# Side-chain substitutions in a nanobody against a Streptomyces DUF6183 protein

The nanobody covered a patch of its target, a DUF6183 family protein from Streptomyces, formed by the N-terminal strand, the loop after it, the end of a nearby helix and an arginine from another strand. Every structure and every effect on binding described here was computed, and none was measured.

Target sequence: MRFFALPEPLDPGDFGMSFLERLPLDCLRGDGSGVACATTVDDVLDELFRAAYHGGINGRGQGGAYARLFAWDALYALMGLPVHVPFLEAVRRTADHRWVRFVASTPWFHHDTADLGLAVLDPSRTRVAVLAATDTDVTAPDASARP

Starting nanobody: QVQLQESGGGLVQPGSSLRLSCAASGFTFSKSALHWVRQAPGKGPEWVSIILGGNGRTNYATSVKGRFSISRDNPSKTLYLQMNSLRPEDSAVYYCARLWFFPLDGPPDLSAIEYRGQGTQVTVSS

The predicted pose of the binder on its target:
């Protein structure tokens, strides 16, 4: 996950793939093309849940509950919220952000079932958070998932 | 057309103070984050300080924190660097700069310099 400050507020219409490709992001490095689309927080949570669910939650029982907790933790991190912020306040703040989902054909992505690209612009339009992940459902678990 | 022009450098003794100025034009000064960067002879460029647009929050490199103070005057479109307790290792050409991005999760990325001036020489020697 990467975080950037901008020199001045970005026009919301400019928050897209052309902008993201200018940032020093390994996932967009090299030859390839990508598409970015404005999205909602609900779609962001669904994508985060799907990524956590496919990333090794193949057991019984508690897989869906774990994936939802992961999705909320990632959402807090993308918004830069401390863990003590109440859930209702976090939900309220999501509406003040701009959310983009992106995909790219660069070598960094494995082009498997659960490649993930999310970017968010904060309410001041001067801070960008980017989350990129690639599917590892055929390989060892992500090191960041260790207890 | 963006223009940045530094001034106020000179030769001073260790422990002295200097104030650098940077006249800016060609962009919305009050909304822009601006930086000071310096380059000593035989060394690569070093990030010194940032001041944000809007709320004017500041940050500094550890080598200058507590001695240097960045400020701005929006009506005159002028950026300042107050340098106190100057040391010989502060000798460098000082540039004001605008970076088109600034990483929050790591060290400053000087490849992001979008605009800078010609610089002003600061020399600290006894």

Numbering is sequential along each chain and follows no antibody scheme. In the starting model, the binder's CDR3 loop formed backbone hydrogen bonds with target F3 and A5, and CDR1 formed one with target P7. Each variant was made from the incumbent, the best design up to that point, and compared with it.

## 1. K31W and P103W

Tryptophan replaced both K31 in CDR1, which grazed target P7 and E8, and P103 in CDR3, which lay lightly against target R2, F3 and F4. Predicted affinity for this variant went down. It could not be placed reliably on the target, and although added bulk was a plausible cause, neither substitution could be singled out.

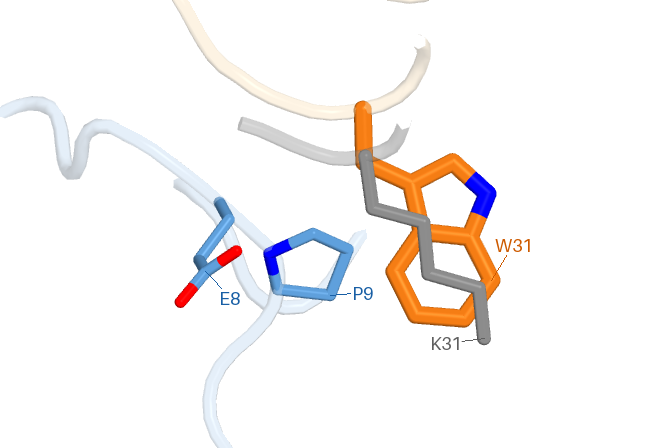
K31W is shown with the old side chain in gray, the new one in orange, and target E8 and P9 in blue. Dashes in these pictures mark polar contacts in a single prediction; only those that persist from model to model count as bonds in the text.

## 2. P103E

The same proline, at the fringe of target R2, F3 and F4, was changed alone to glutamate. After P103E, the modelled affinity for the target was lower. No dependable binding geometry emerged. Proline restricts the backbone and may have held CDR3 in a shape suited to the target strand.

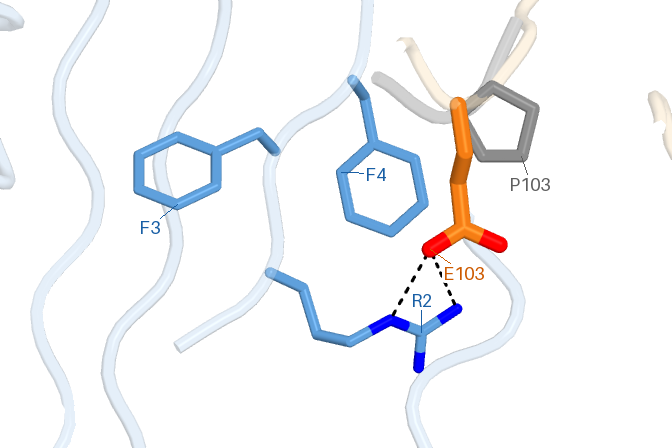
P103E is shown beside target R2, F3 and F4.

## 3. R57Q

R57 in CDR2, which had no consistent contact with the target, became glutamine. For R57Q, predicted binding was about steady, and the starting design remained the incumbent. The glutamine only brushed target R127, which suggested a peripheral position.

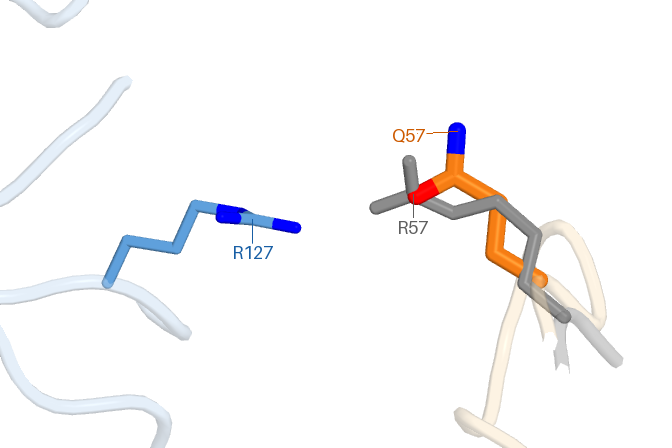
R57Q is shown with target R127.

## 4. N55D and F101Y

Aspartate replaced N55 in CDR2, which made no lasting target contact, and tyrosine replaced F101 in CDR3, which rested against target F4, L23 and P24. For this variant, the computed strength of binding grew, and it became the incumbent. Y101 kept the same hydrophobic partners, D55 still had none of its own, and binder W100 lost its contact with target L23. These contacts did not explain the gain, which could not be assigned to either substitution.

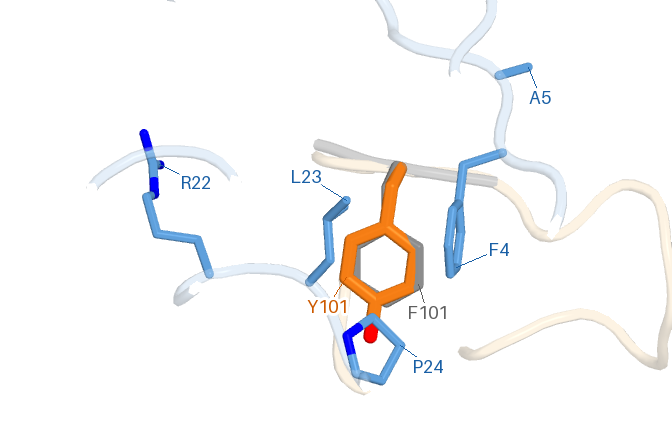
F101Y is shown among target F4, A5, R22, L23 and P24.

## 5. S32W and Y101W

Tryptophan replaced S32 in CDR1, which skimmed target P7 and E8, and Y101, which lay against target F4, L23 and P24. Predicted affinity for the double variant went down sharply. The complex could not be modelled with confidence. One or both indole rings may have been too large for the space available.

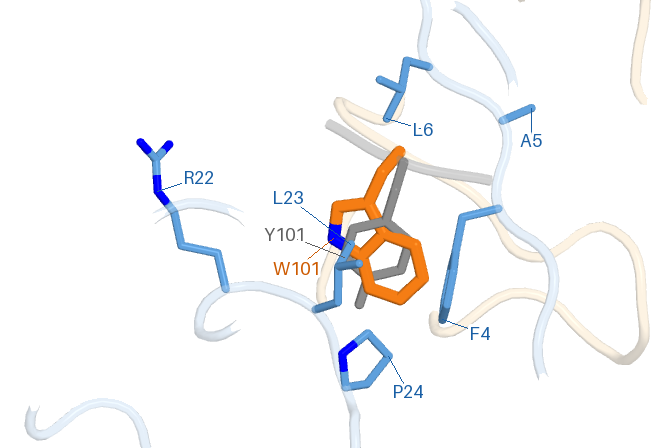
Y101W is shown with target F4, A5, L6, R22, L23 and P24.

## 6. D105F

D105 in CDR3, which contacted target R2 and F3 and formed a salt bridge with R2, became phenylalanine. After D105F, the expected affinity was lower. The variant's position on the target was uncertain, but phenylalanine cannot form a salt bridge, so loss of the charge pair was the likely cause.

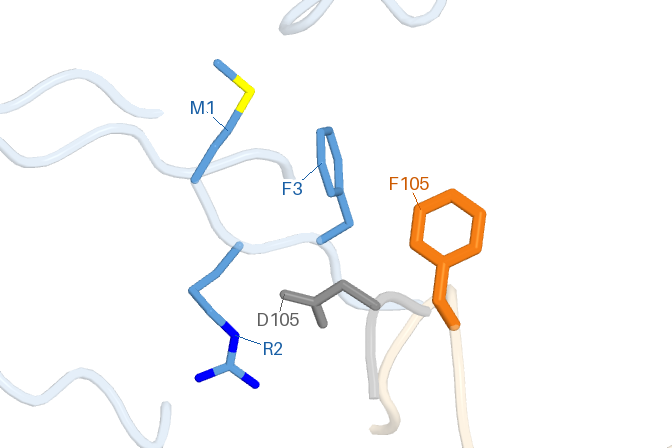
D105F is shown near target M1, R2 and F3, with the variant laid onto the earlier design's pose.

## 7. L104M

Methionine replaced L104 in CDR3, which nestled against target F3, F4, A5 and R127 and shared a backbone hydrogen bond with F3. For L104M, modelled binding to the target was lower. Methionine kept all these interactions, and binder W100 regained target L23, so the contacts gave no explanation. Branched leucine may have fitted more snugly than the more flexible methionine.

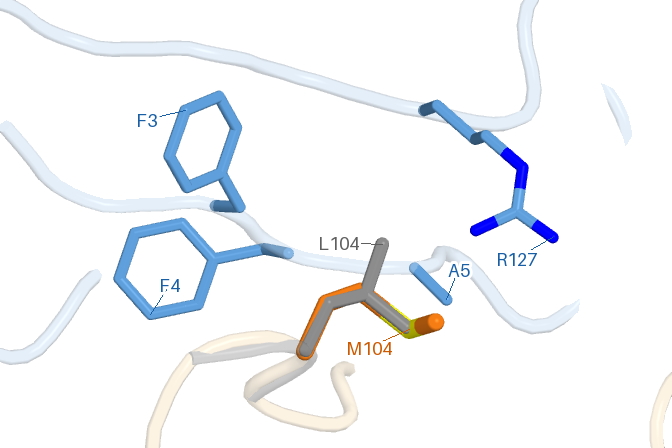
L104M is shown with target F3, F4, A5 and R127.

## 8. R57Q

R57Q was tested again, now in an incumbent where binder R57 sat near the likewise positive target R127. For this variant, the predicted strength of binding persisted at about the same level, and the substitution was not kept. Q57 had no stable target contact, while binder W100 again reached target L23. Any repulsion between the arginines apparently cost little.

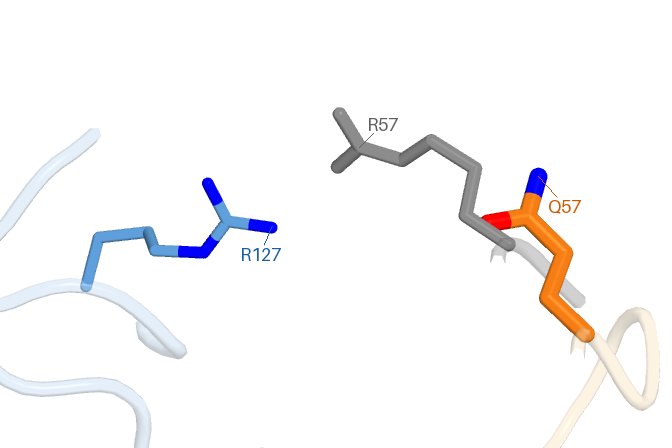
R57Q is shown relative to target R127.

## 9. L104V

L104, with its backbone bond to target F3 and its contacts with F3, F4, A5 and R127, was shortened to valine. Predicted affinity for the L104V variant went down. Valine reached only F3 and F4 and lost the backbone bond. Binder P103 also lost target F4, and binder D105 lost its packing and salt bridge with target R2, although binder W100 and F102 gained contacts with target L23 and A5, respectively. The shorter side chain probably seated this stretch of CDR3 less well.

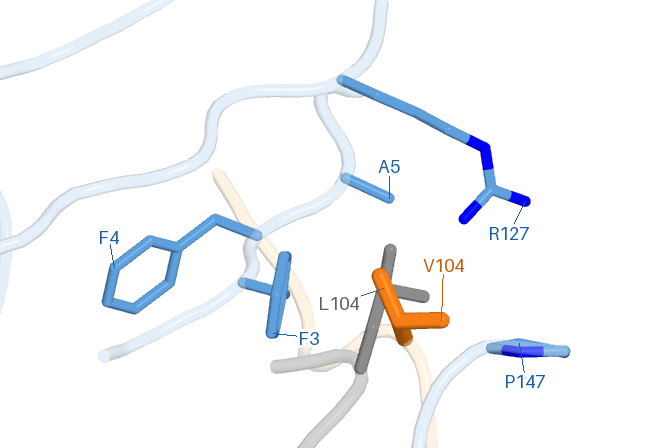
L104V is shown with target F3, F4, A5, R127 and P147.

## 10. L99Y and L104W

Tyrosine replaced L99 in CDR3, which had marginal contact with target P7, and tryptophan replaced L104 against target F3, F4, A5 and R127. After these substitutions, the computed affinity was far lower. No trustworthy arrangement of the complex was obtained. Crowding at position 104 would fit its earlier sensitivity to shape, but L99Y could also have been responsible.

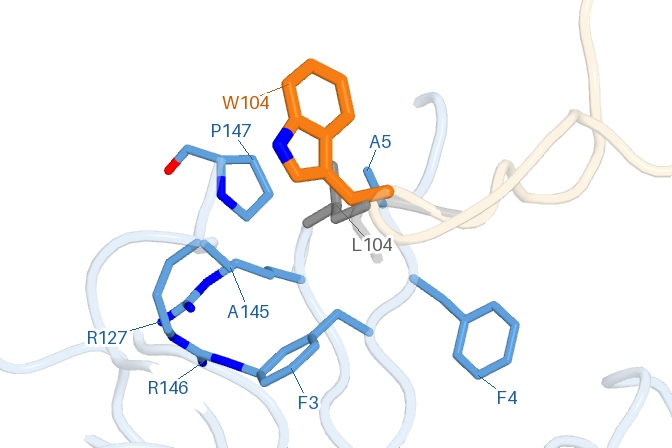
L104W is shown with target F3, F4, A5, R127 and A145 to P147.

## 11. F102W

F102 in CDR3, which engaged the target through a backbone hydrogen bond with A5, became tryptophan. For F102W, predicted binding was higher, and the variant became the incumbent. W102 kept that bond and spread across target A5, L6 and P7. Elsewhere, binder S32 gained a hydrogen bond to target E8 and binder W100 regained target L23, while binder D105 packed less closely with target R2. The larger ring probably covered nonpolar surface beyond the reach of phenylalanine.

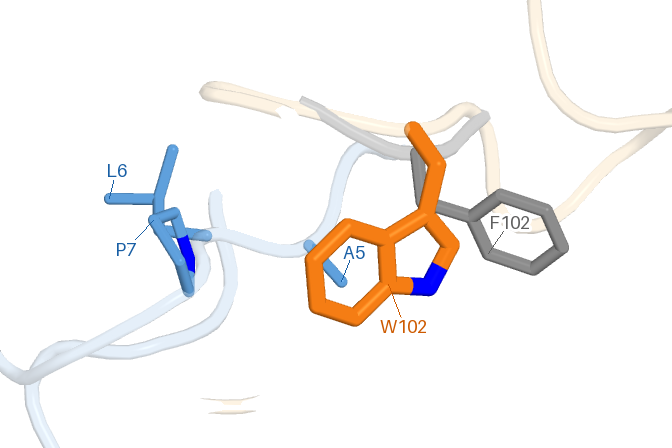
F102W is shown beside target A5, L6 and P7.

## 12. R98F and P103A

Phenylalanine replaced R98 in CDR3, which leaned on target P7 and formed a salt bridge with E8. Alanine replaced P103, which lightly touched target R2, F3 and F4. For this variant, the modelled strength of binding shrank. F98 retained P7 but lost the salt bridge, while A103 settled against target F4 and binder D105 regained its packing with target R2. The lost charge pair, a more flexible loop or both could have accounted for the decline.

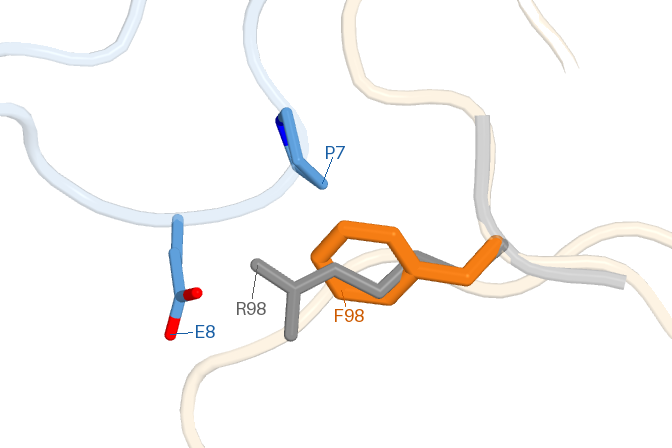
R98F is shown with target P7 and E8.

## 13. Y101M

Y101, in contact with target F4, L23 and P24, became methionine. Predicted affinity for the Y101M variant went up, making it the incumbent. M101 kept F4 and P24 but not L23, so added contact did not explain the gain. A slimmer, flexible side chain may have adapted better to this hydrophobic patch.

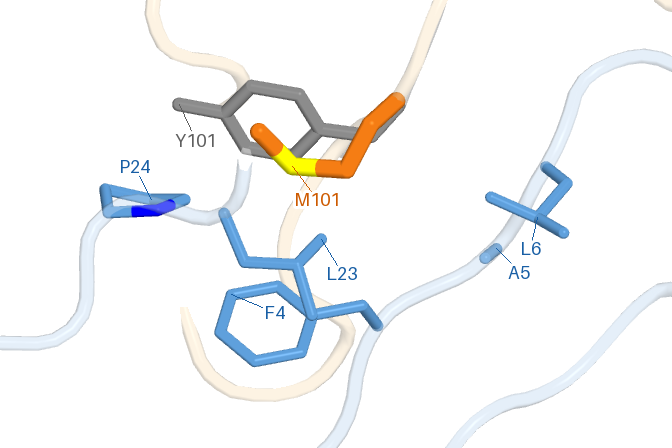
Y101M is shown among target F4, A5, L6, L23 and P24.

## 14. W102F

W102, which covered target A5, L6 and P7 and formed a backbone bond with A5, was returned to phenylalanine. After W102F, the expected affinity was far lower. F102 retained its bond and contact with A5 but missed L6 and P7, and binder A33 no longer packed against P7. Binder M101 gained target L6, and binder D105 gained a hydrogen bond to the backbone of target F3. The reversal supported the inference that the indole's wider coverage mattered.

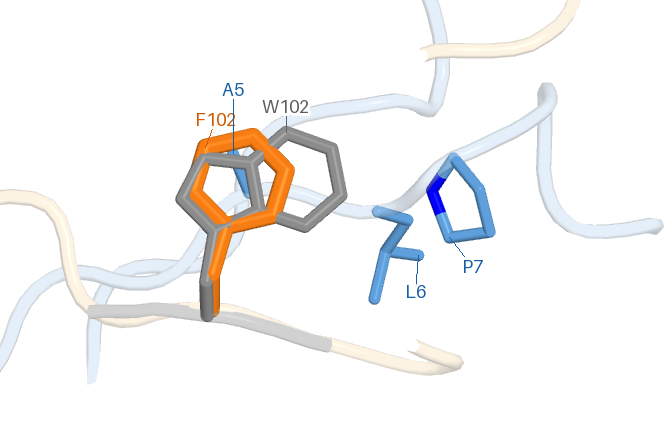
W102F is shown beside target A5, L6 and P7.

## 15. K31V and L52Y

Valine replaced K31, which grazed target P7, E8 and P9, and tyrosine replaced L52 in CDR2, which had no regular target contact. For this pair, computed binding was higher, and both substitutions were kept. V31 only brushed target P7 and E8, as Y52 did target A5, while binder M101 gained contact with target L6. A small adjustment in how the nanobody sat may have helped, but the contributions of the two substitutions were not separated.

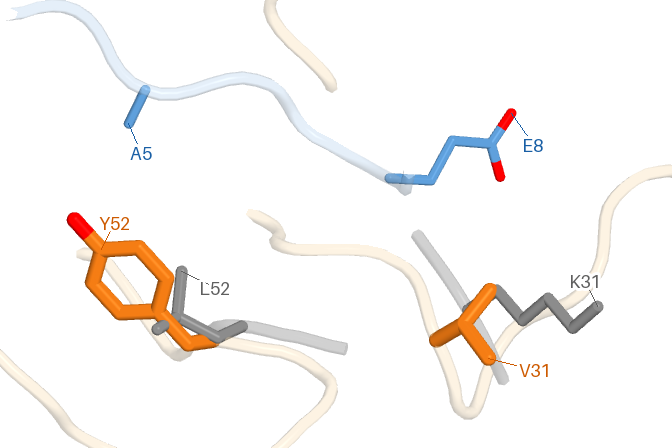
K31V and L52Y are shown with target A5 and E8.

## The best design and what the predictions favored

Variant 15 was the best overall. It differed from the start by K31V, L52Y, N55D, F101M and F102W, and had far stronger predicted binding and a confidently modelled interface.

Final nanobody: QVQLQESGGGLVQPGSSLRLSCAASGFTFSVSALHWVRQAPGKGPEWVSIIYGGDGRTNYATSVKGRFSISRDNPSKTLYLQMNSLRPEDSAVYYCARLWMWPLDGPPDLSAIEYRGQGTQVTVSS

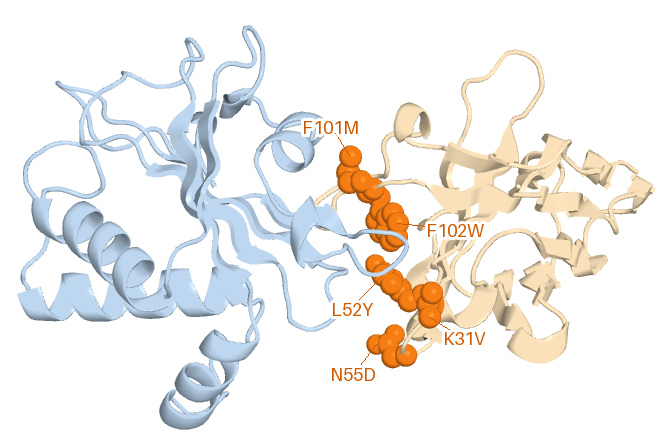
The final complex is shown with the target in pale blue, the binder in pale orange, and side chains that differ from the start as orange spheres.

The predictions favored a CDR3 laid along the target's N-terminal strand, with backbone hydrogen bonds from binder positions 102 and 104 to target A5 and F3, supported by one from binder A33 to target P7. The clearest side-chain preferences were tryptophan at 102, spanning target A5 to P7, and leucine at 104. Methionine was preferred to tyrosine at 101, facing target F4, L6 and P24. Binder W100 covered target R22 and L23 but was never varied.

Salt bridges flanked this nonpolar center, from binder D105 to target R2 and from binder R98 to target E8. The models favored keeping both charges and the proline at 103, although R98 was never changed alone. They disfavored phenylalanine at 102 or 105, methionine or valine at 104, and glutamate at 103. Paired bulky aromatic substitutions at 31 and 103, 32 and 101, or 99 and 104 were also predicted to weaken binding, so a larger ring appeared useful only where there was room for it.